Client: My target is a bacterial ArsC family transcriptional regulator: MDDNEFSYELRLIHKDNPKANEVREWMKKSGLDLKRFFNTNGKVFKELNLKVRWASLSEEELLSLLESDGMLHKRPVLVGDDFVLTGFKLAEWESKLKG

The starting nanobody is: QVQLQESGGGLVQAGGSLRLSCAASEHIKNPLEVGWFRQAPGKEREFVAAIMLISGSTYYADSVKGRFTISRDNAKRTQYLQMSSLKPEDTAVYYCAAILNRSPESYGRNSRYWGQGTQVTVSS

This is the structural model for those sequences.
């Protein structure tokens, strides 16, 4: 793939949690809701009871939780010039990477 | 070295009350969230209650709502779980927990700390 025509960054996230500001930037770039960045099927999400608590937590609180523990983060994350994808969905990734 | 230490567990009759305490070491400053979890024999550890320190809001599992109250003395770095109207199904090891804000010095590390656990046994 020619870097001059496509630019993207793959984040694997297992021990390198994105900062809260990075996630805010990714939300703006992608239009994705904050929940899309959480591993909602994960053990830590269940353990913290976040499904029940979600509506009562502010964005600031949720971003702080996400920053505190990379096991809460949906992975991988593909960051392009004008898009962000979270989690692996083959059709979605092929659409953004073709060219 | 122990970062969180529970106390106040014990044996109590159904319908009774207990107050659990959890003292944090001086190294646990300004946590993001403090909470209580429990684990009965043969079951997964489950959420009981939490305080998000940014807002001061409290959260409870449905099974304990109305019977348990979480509180915190920030000056003493101590959280409490007041348990009332105890039932045999509340029997478990109770763990306190703290989630710290990520600092510039923490690199990719999990910021959750757990206590050692204290046994609560509710007899019928």
């Amino acid at each position: 793939m020619d870097d001059n025509e496509f630019s993207y960054e793959l984040r694997l996230i297992h021990k390198d949690n994105p900062k809260a500001n990075e996630v805010r930037e990714w939300m703006k770039k992608s239009g994705l809701d904050l929940k899309r960045f959480f591993n909602t099927n994960g053990k830590v999400f269940k353990e913290l009871n976040l499904k029940v608590r979600w509506a009562s937590l502010s964005e600031e609180e949720l971003l702080s939780l996400l920053e505190s523990d990379g096991m809460l983060h949906k992975r991988p994350v593909l960051v392009g010039d004008d898009f962000v994808l979270t989690g692996f969905k083959l059709a979605e990734w092929e659409s953004k990477l073709k060219g | 070295q122990v970062q969180l230490q529970e106390s106040g567990g014990g044996l109590v009759q159904a319908g009774g009350s207990l107050r659990l305490s959890c003292a944090a070491s001086e190294h646990i400053k300004n946590p993001l969230e403090v909470g209580w979890f429990r684990q009965a024999p043969g079951k997964e550890r489950e959420f009981v209650a939490a305080i998000m320190l940014i807002s001061g809001s409290t959260y409870y599992a449905d099974s304990v709502k109305g019977r348990f109250t979480i509180s915190r003395d920030n000056a003493k770095r101590t959280q409490y779980l007041q348990m009332s109207s105890l039932k045999p199904e509340d029997t478990a090891v109770y763990y306190c927990a703290a989630i710290l804000n990520r600092s510039p010095e923490s690199y990719g590390r999990n910021s959750r700390y757990w206590g050692q656990g204290t046994q609560v046994t509710v007899s019928s």

How does it sit?

Consultant: The structures and binding effects are all predictions, not measurements, and may be mistaken. Numbering is sequential along each chain.

The binder covers a largely helical surface. In its CDR1 loop, Leu32 rests on target Ser64 and Leu65, and Glu33 forms a salt bridge with target Arg53. CDR2 lies against target Ser56, Leu57 and Glu61. In CDR3, Arg102 reaches target Asn17, while Arg112 pairs with target Glu47 and Asp69. The framework adds contacts around target Glu47 and Asn49.

Client: How does binding shift, if at all, with Tyr59His in CDR2?

Consultant: It is predicted to shift upward. Tyrosine lies against target Arg53, Ser56 and Leu57, hydrogen bonding to the Ser56 backbone. Histidine keeps those neighbours and hydrogen bonds to Arg53 and Ser56, so a smaller polar ring seems to fit better. This becomes the current lead, on which the next step builds.

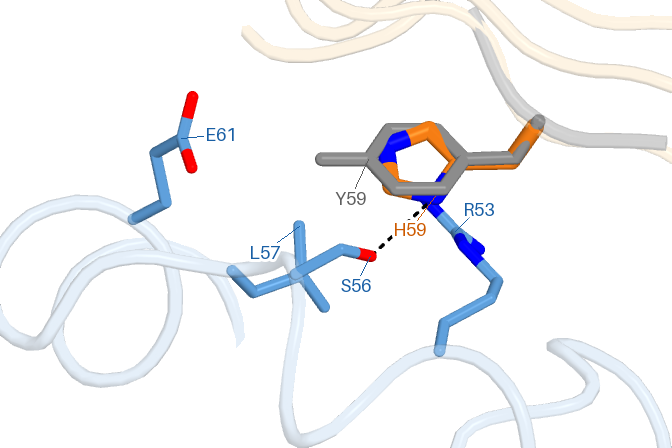
Tyr59His, with the old side chain gray, the new one orange, and target Arg53, Ser56, Leu57 and Glu61 blue. Each close-up shows one of several predicted models, with close polar atoms joined by dashes; the discussion ignores those that don't recur across predictions.

Client: Does Ile99Met in CDR3 make the binder stick better?

Consultant: No, predicted binding is worse. Methionine keeps target Leu48 and also reaches Leu65, but binder Phe37 and Arg45 lose their hold on target Glu47. The longer, more flexible chain may unsettle the fit. Ile99 stays.

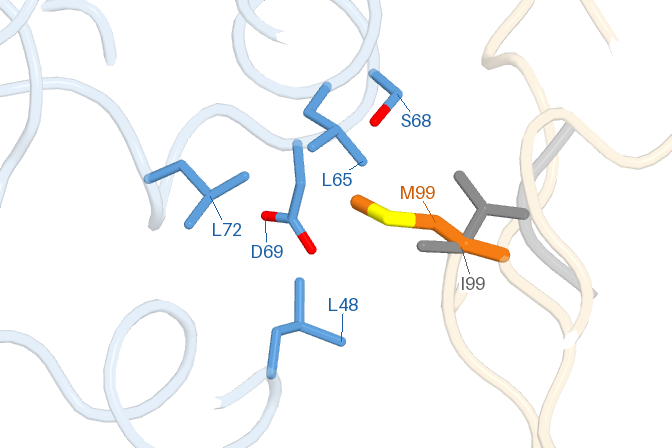
Ile99Met beside target Leu48 and Leu65.

Client: Assess whether Pro31Ile in CDR1, Met52Phe in CDR2, and Asn101Ala and Ser111Lys in CDR3 together damage binding.

Consultant: They don't; modelled binding improves, and all four join the current lead. Phe52 covers target Leu57, Glu61 and Leu65 as methionine does, perhaps more snugly. Position 111 moves from target Ser68 to Asp69, whose charge should suit lysine. Positions 31 and 101 make little or no contact before or after. This step cannot credit any one replacement.

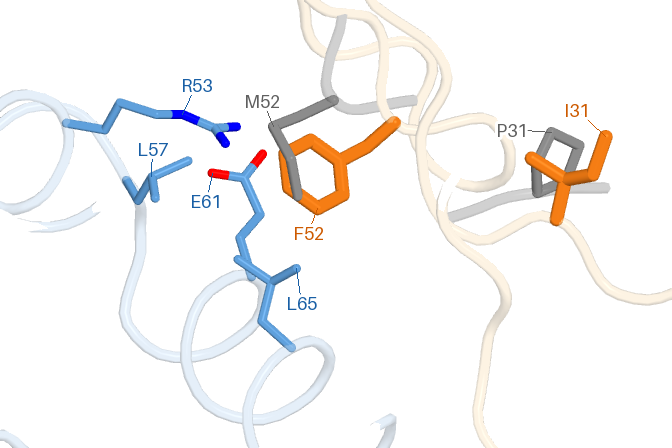
Met52Phe and Pro31Ile, with target Leu57, Glu61 and Leu65.

Client: Does binding survive Ala101Pro and Arg102Lys in CDR3 intact?

Consultant: No, it is expected to weaken. Arg102 hydrogen bonds to the target's Asn17 backbone and touches Lys19 and Glu67, whereas lysine settles on Ser68. Lysine may miss arginine's reach, or proline may constrain the loop. Neither is kept.

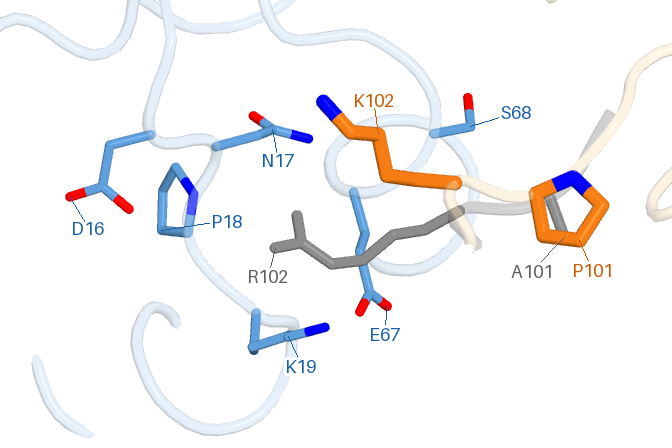
Arg102Lys and Ala101Pro, with target Asn17, Lys19, Glu67 and Ser68.

Client: Is binding gained or reduced with Phe52Ile in CDR2 and Tyr107His in CDR3?

Consultant: Reduced, in the prediction. Isoleucine keeps target Leu57 and Glu61 but loses Leu65, and histidine gives up tyrosine's contact with target Lys15. Both smaller side chains may fall short, and the current lead stands.

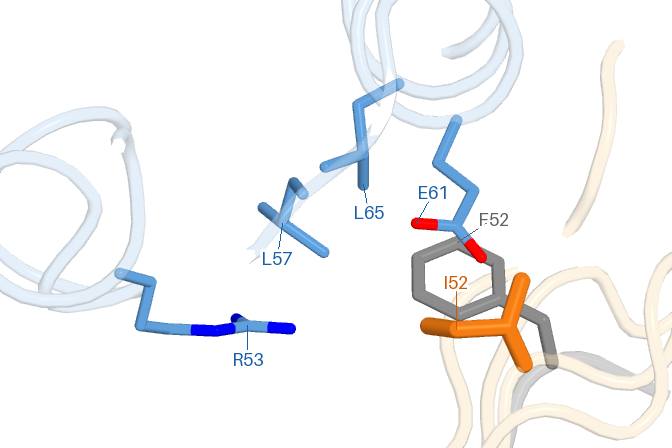
Phe52Ile with target Leu57, Glu61 and Leu65.

Client: Estimate whether Leu32Ile in CDR1, with Ala101Arg, Tyr107Ser and Arg109Asp in CDR3, improves, impairs or maintains binding.

Consultant: It likely impairs modelled binding, so the set is dropped. Ile32 trades target Leu65 for Ser68, Ser107 loses target Lys15, and position 109 remains out of contact. Arg101 gains a salt bridge to target Glu67, but binder Arg102 loses Glu67 and its Asn17 bond, suggesting that the adjacent arginines compete.

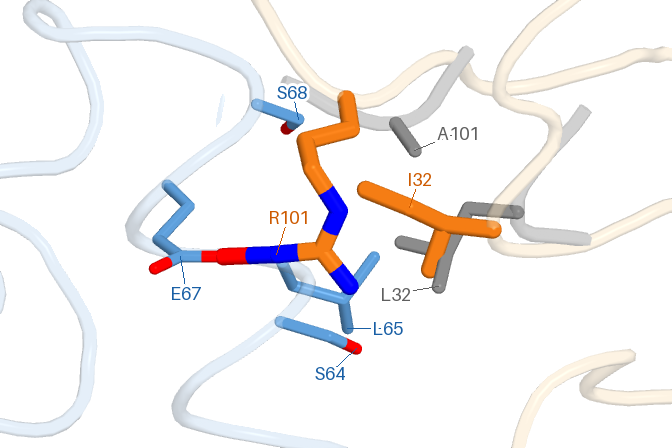
Leu32Ile and Ala101Arg, with target Ser64, Leu65, Glu67 and Ser68.

Client: Does binding shift with Ser57Asn in CDR2?

Consultant: No real shift is predicted. Serine only grazes target Glu61, while asparagine hydrogen bonds to it, perhaps merely replacing a bond to water. Ser57 stays.

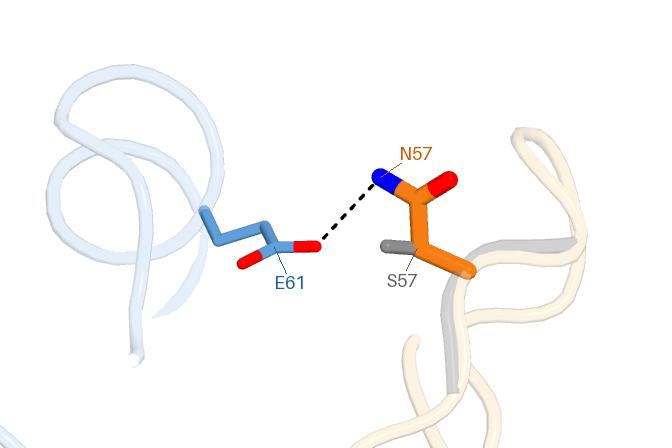
Ser57Asn beside target Glu61.

Client: Do Leu32Ile, His59Tyr, Ala101Arg and Tyr107Thr, spanning all three loops, make it stick better?

Consultant: No, computed binding is far worse. Ile32 keeps leucine's partners, and Tyr59 still bonds to target Glu61. However, Thr107 loses target Lys15, and as Arg101 pairs with target Glu67, binder Arg102 releases Asn17, Lys19 and Glu67. Undoing the earlier histidine replacement may add to the cost. None is kept.

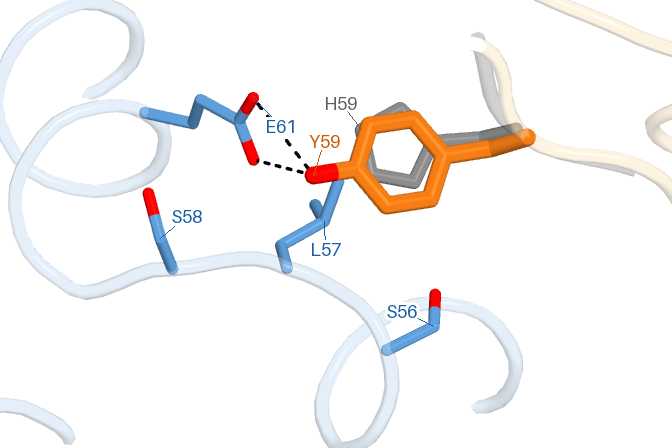
His59Tyr with target Ser56, Leu57 and Glu61.

Client: Assess whether Ala50Ser and Ile54Ser in CDR2 harm binding.

Consultant: They don't; predicted binding improves, and both enter the current lead. The contacts don't explain it: position 50 only brushes target Arg53, and position 54 has no steady partner, before or after. Removing an unused hydrophobic side chain might help.

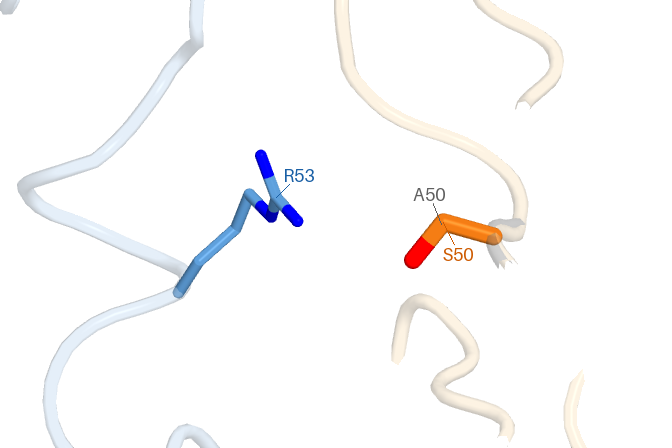
Ala50Ser near target Arg53.

Client: Does binding survive Leu32Arg in CDR1 with Ala101Pro, Tyr107Arg and Lys111Asp in CDR3?

Consultant: No, it weakens greatly in the prediction. Arg32 bonds to target Ser64 and Glu67 but abandons hydrophobic Leu65. Arg107 loses target Lys15, and binder Arg102 loses its bond to the Asn17 backbone. Asp111 also puts negative charge beside target Asp69, which probably repels it. The current lead holds.

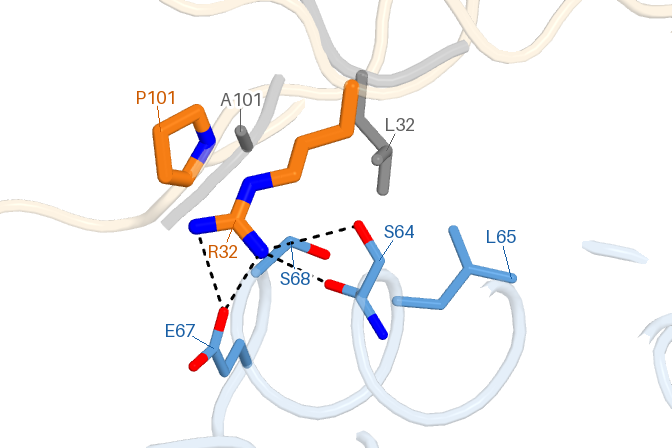
Leu32Arg and Ala101Pro, with target Ser64, Leu65, Glu67 and Ser68.

Client: Is binding gained or reduced with Leu32Phe, Glu33Asp, Ser57Gly and Lys111Pro, across the three loops?

Consultant: Reduced, as modelled. Phe32 and Pro111 each add contact with target Ser68, but Asp33 loses the salt bridge to target Arg53, and Gly57 lacks the hydrogen bond that Ser57 now makes to target Glu61. Those polar losses may outweigh the extra packing, and the set is discarded.

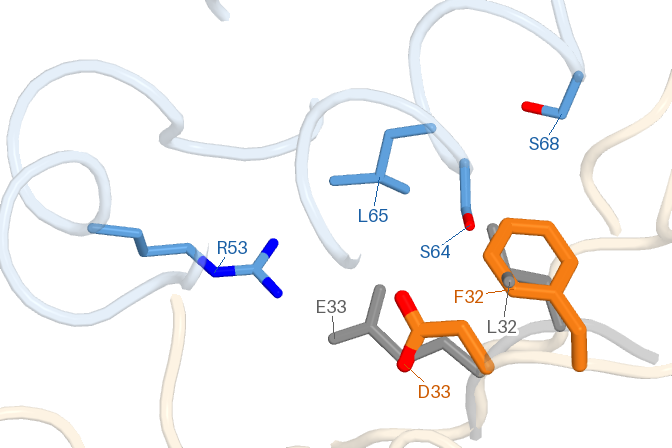
Leu32Phe and Glu33Asp, with target Arg53, Ser64, Leu65 and Ser68.

Client: Estimate whether Tyr107Phe in CDR3 improves, impairs or maintains binding.

Consultant: It likely maintains predicted binding. Without the hydroxyl, the ring loses target Lys15, which suggests that contact matters little and is a weak explanation for the earlier declines. Tyr107 stays.

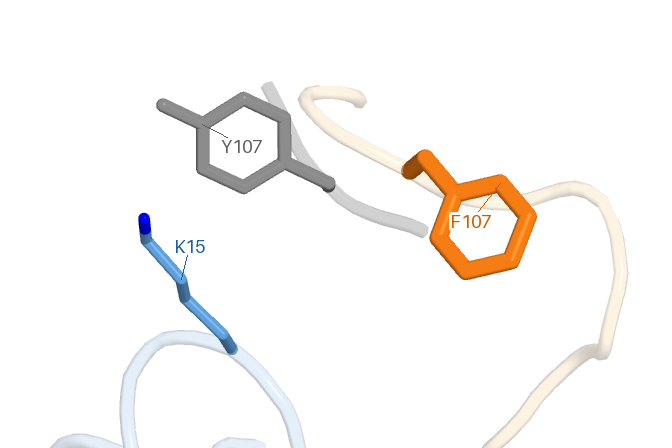
Tyr107Phe near target Lys15.

Client: How does binding shift with Leu32Asn in CDR1, His59Phe in CDR2, and Arg102Ser and Arg112Thr in CDR3?

Consultant: It is predicted to shift far downward. Thr112 loses arginine's salt bridges to target Glu47 and Asp69, and binder Trp114 lets go of Glu47. Asn32 bonds to target Ser64 but leaves Leu65, Phe59 lacks histidine's hydrogen bonds, and Ser102 loses target Asn17 and Lys19. The broken salt bridges are plausible causes, but aren't isolated. Nothing carries forward.

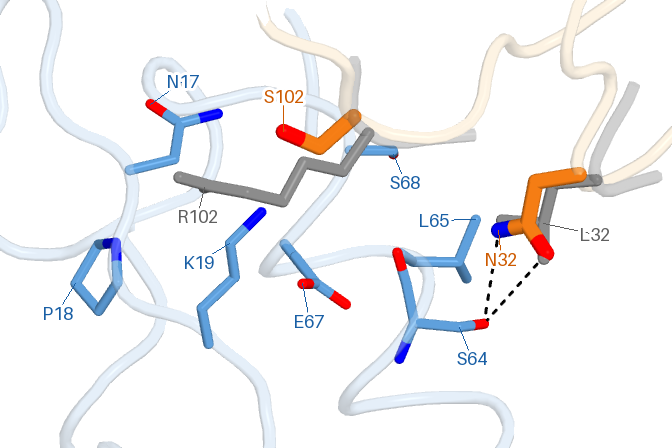
Arg102Ser and Leu32Asn, with target Asn17, Lys19, Ser64, Leu65 and Glu67.

Client: Does Ser57Asn make the current lead stick better, now that its CDR2 carries Ser50 and Ser54?

Consultant: No, expected binding stays roughly where it is. Either side chain hydrogen bonds to target Glu61 here, so asparagine seems to add nothing. Serine remains.

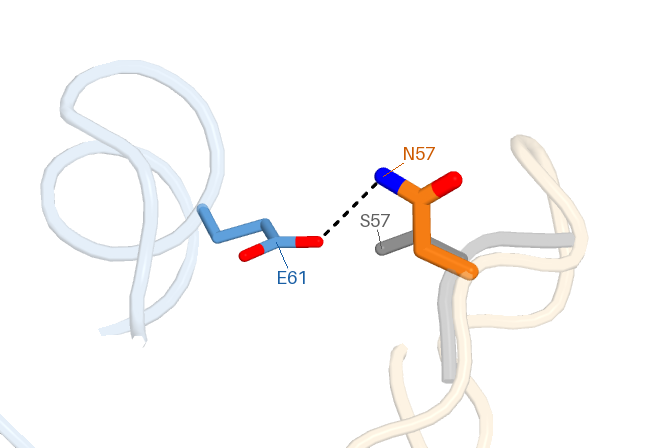
Ser57Asn with target Glu61.

Client: Assess whether Ser50Gln in CDR2 damages binding.

Consultant: It does; modelled binding suffers badly. Glutamine hydrogen bonds to target Arg53, which serine hardly reaches, while binder Arg102 loses packing against target Asn17. That scarcely explains so large a drop, though the longer side chain may crowd the space by Arg53. Ser50 stays.

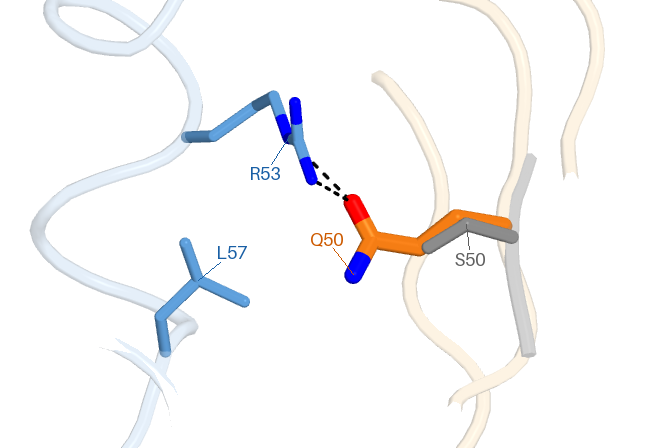
Ser50Gln beside target Arg53 and Leu57.

Client: Does binding survive Glu33Asp alone, in CDR1?

Consultant: No, it is computed to weaken. Aspartate keeps the charge but is one carbon shorter, and the salt bridge to target Arg53 disappears. Reach appears to matter, so Glu33 is retained.

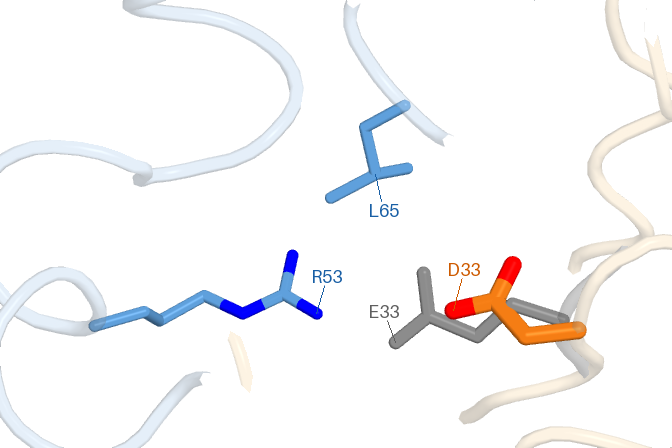
Glu33Asp with target Arg53 and Leu65.

Client: Is binding gained or reduced with Phe52Met in CDR2 and Lys111Asn in CDR3?

Consultant: Greatly reduced, by prediction. Methionine loses target Leu65, and Asn111 leaves target Asp69 for a bond to the Ser68 backbone. Binder Ser57 and His59 also lose their bonds to target Glu61, although Ser55 gains one. The aromatic ring, the positive charge or both probably matter, and both stay.

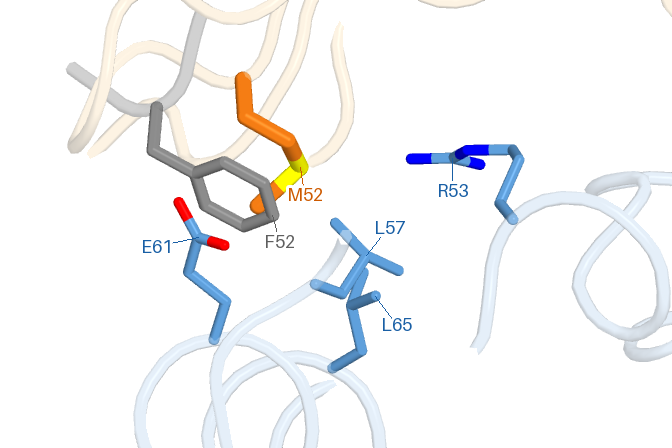
Phe52Met with target Leu57, Glu61 and Leu65.

Client: Estimate the effect of His59Lys in CDR2 with Arg102Ser in CDR3.

Consultant: The pair likely maintains computed binding. Lys59 keeps the bond to the target's Ser56 backbone and forms a salt bridge with Glu61, while Ser102 loses target Asn17 and Lys19. A gain may offset a loss, or Arg102 may matter less than its contacts suggest. The current lead is unchanged.

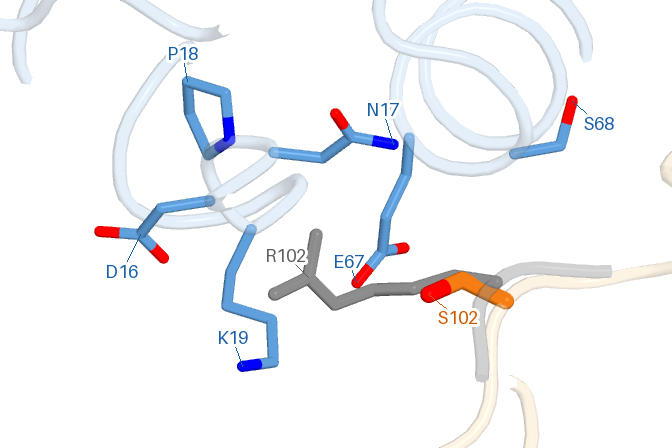
Arg102Ser with target Asn17, Lys19 and Glu67.

Client: Which design comes out best overall?

Consultant: The one carrying Pro31Ile, Ala50Ser, Met52Phe, Ile54Ser, Tyr59His, Asn101Ala and Ser111Lys, which is predicted to bind far better than the start, with a confidently modelled interface: QVQLQESGGGLVQAGGSLRLSCAASEHIKNILEVGWFRQAPGKEREFVASIFLSSGSTHYADSVKGRFTISRDNAKRTQYLQMSSLKPEDTAVYYCAAILARSPESYGRNKRYWGQGTQVTVSS

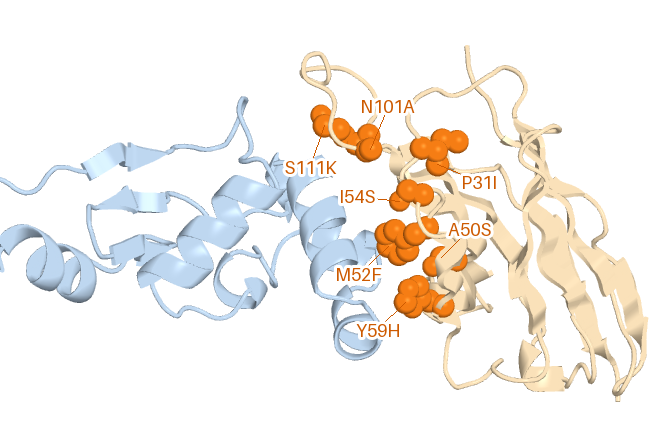
The final complex, with the target pale blue, the binder pale orange, and side chains that differ from the start as orange spheres.

Client: What does this target want from a binder?

Consultant: The predictions favor hydrophobic cover for the target's leucines: binder Phe52 over Leu57 and Leu65, Leu32 against Leu65, and Ile99 against Leu48. Around these, they favor complementary charges with enough reach: binder Glu33 for target Arg53, Arg112 for Glu47 and Asp69, and Lys111 beside Asp69. Support for positions 32, 52, 111 and 112 comes from combined replacements, so it is less certain.

Binder position 59 favors histidine over tyrosine near target Ser56 and Glu61, with lysine a possible alternative, and position 50 favors a small side chain. Framework Phe47 and Trp114 hold target Asn49 and Glu47. Binder Arg102 engages the target's Asn17 loop but may be replaceable, while binder positions 57 and 107 tolerate conservative changes.

The predictions disfavor shortening binder Glu33, glutamine at 50 and methionine at 99, as well as combinations placing an acid at 111, or arginine or proline at 101. A new hydrogen bond or salt bridge is not enough to recommend a replacement, especially when existing contacts give way.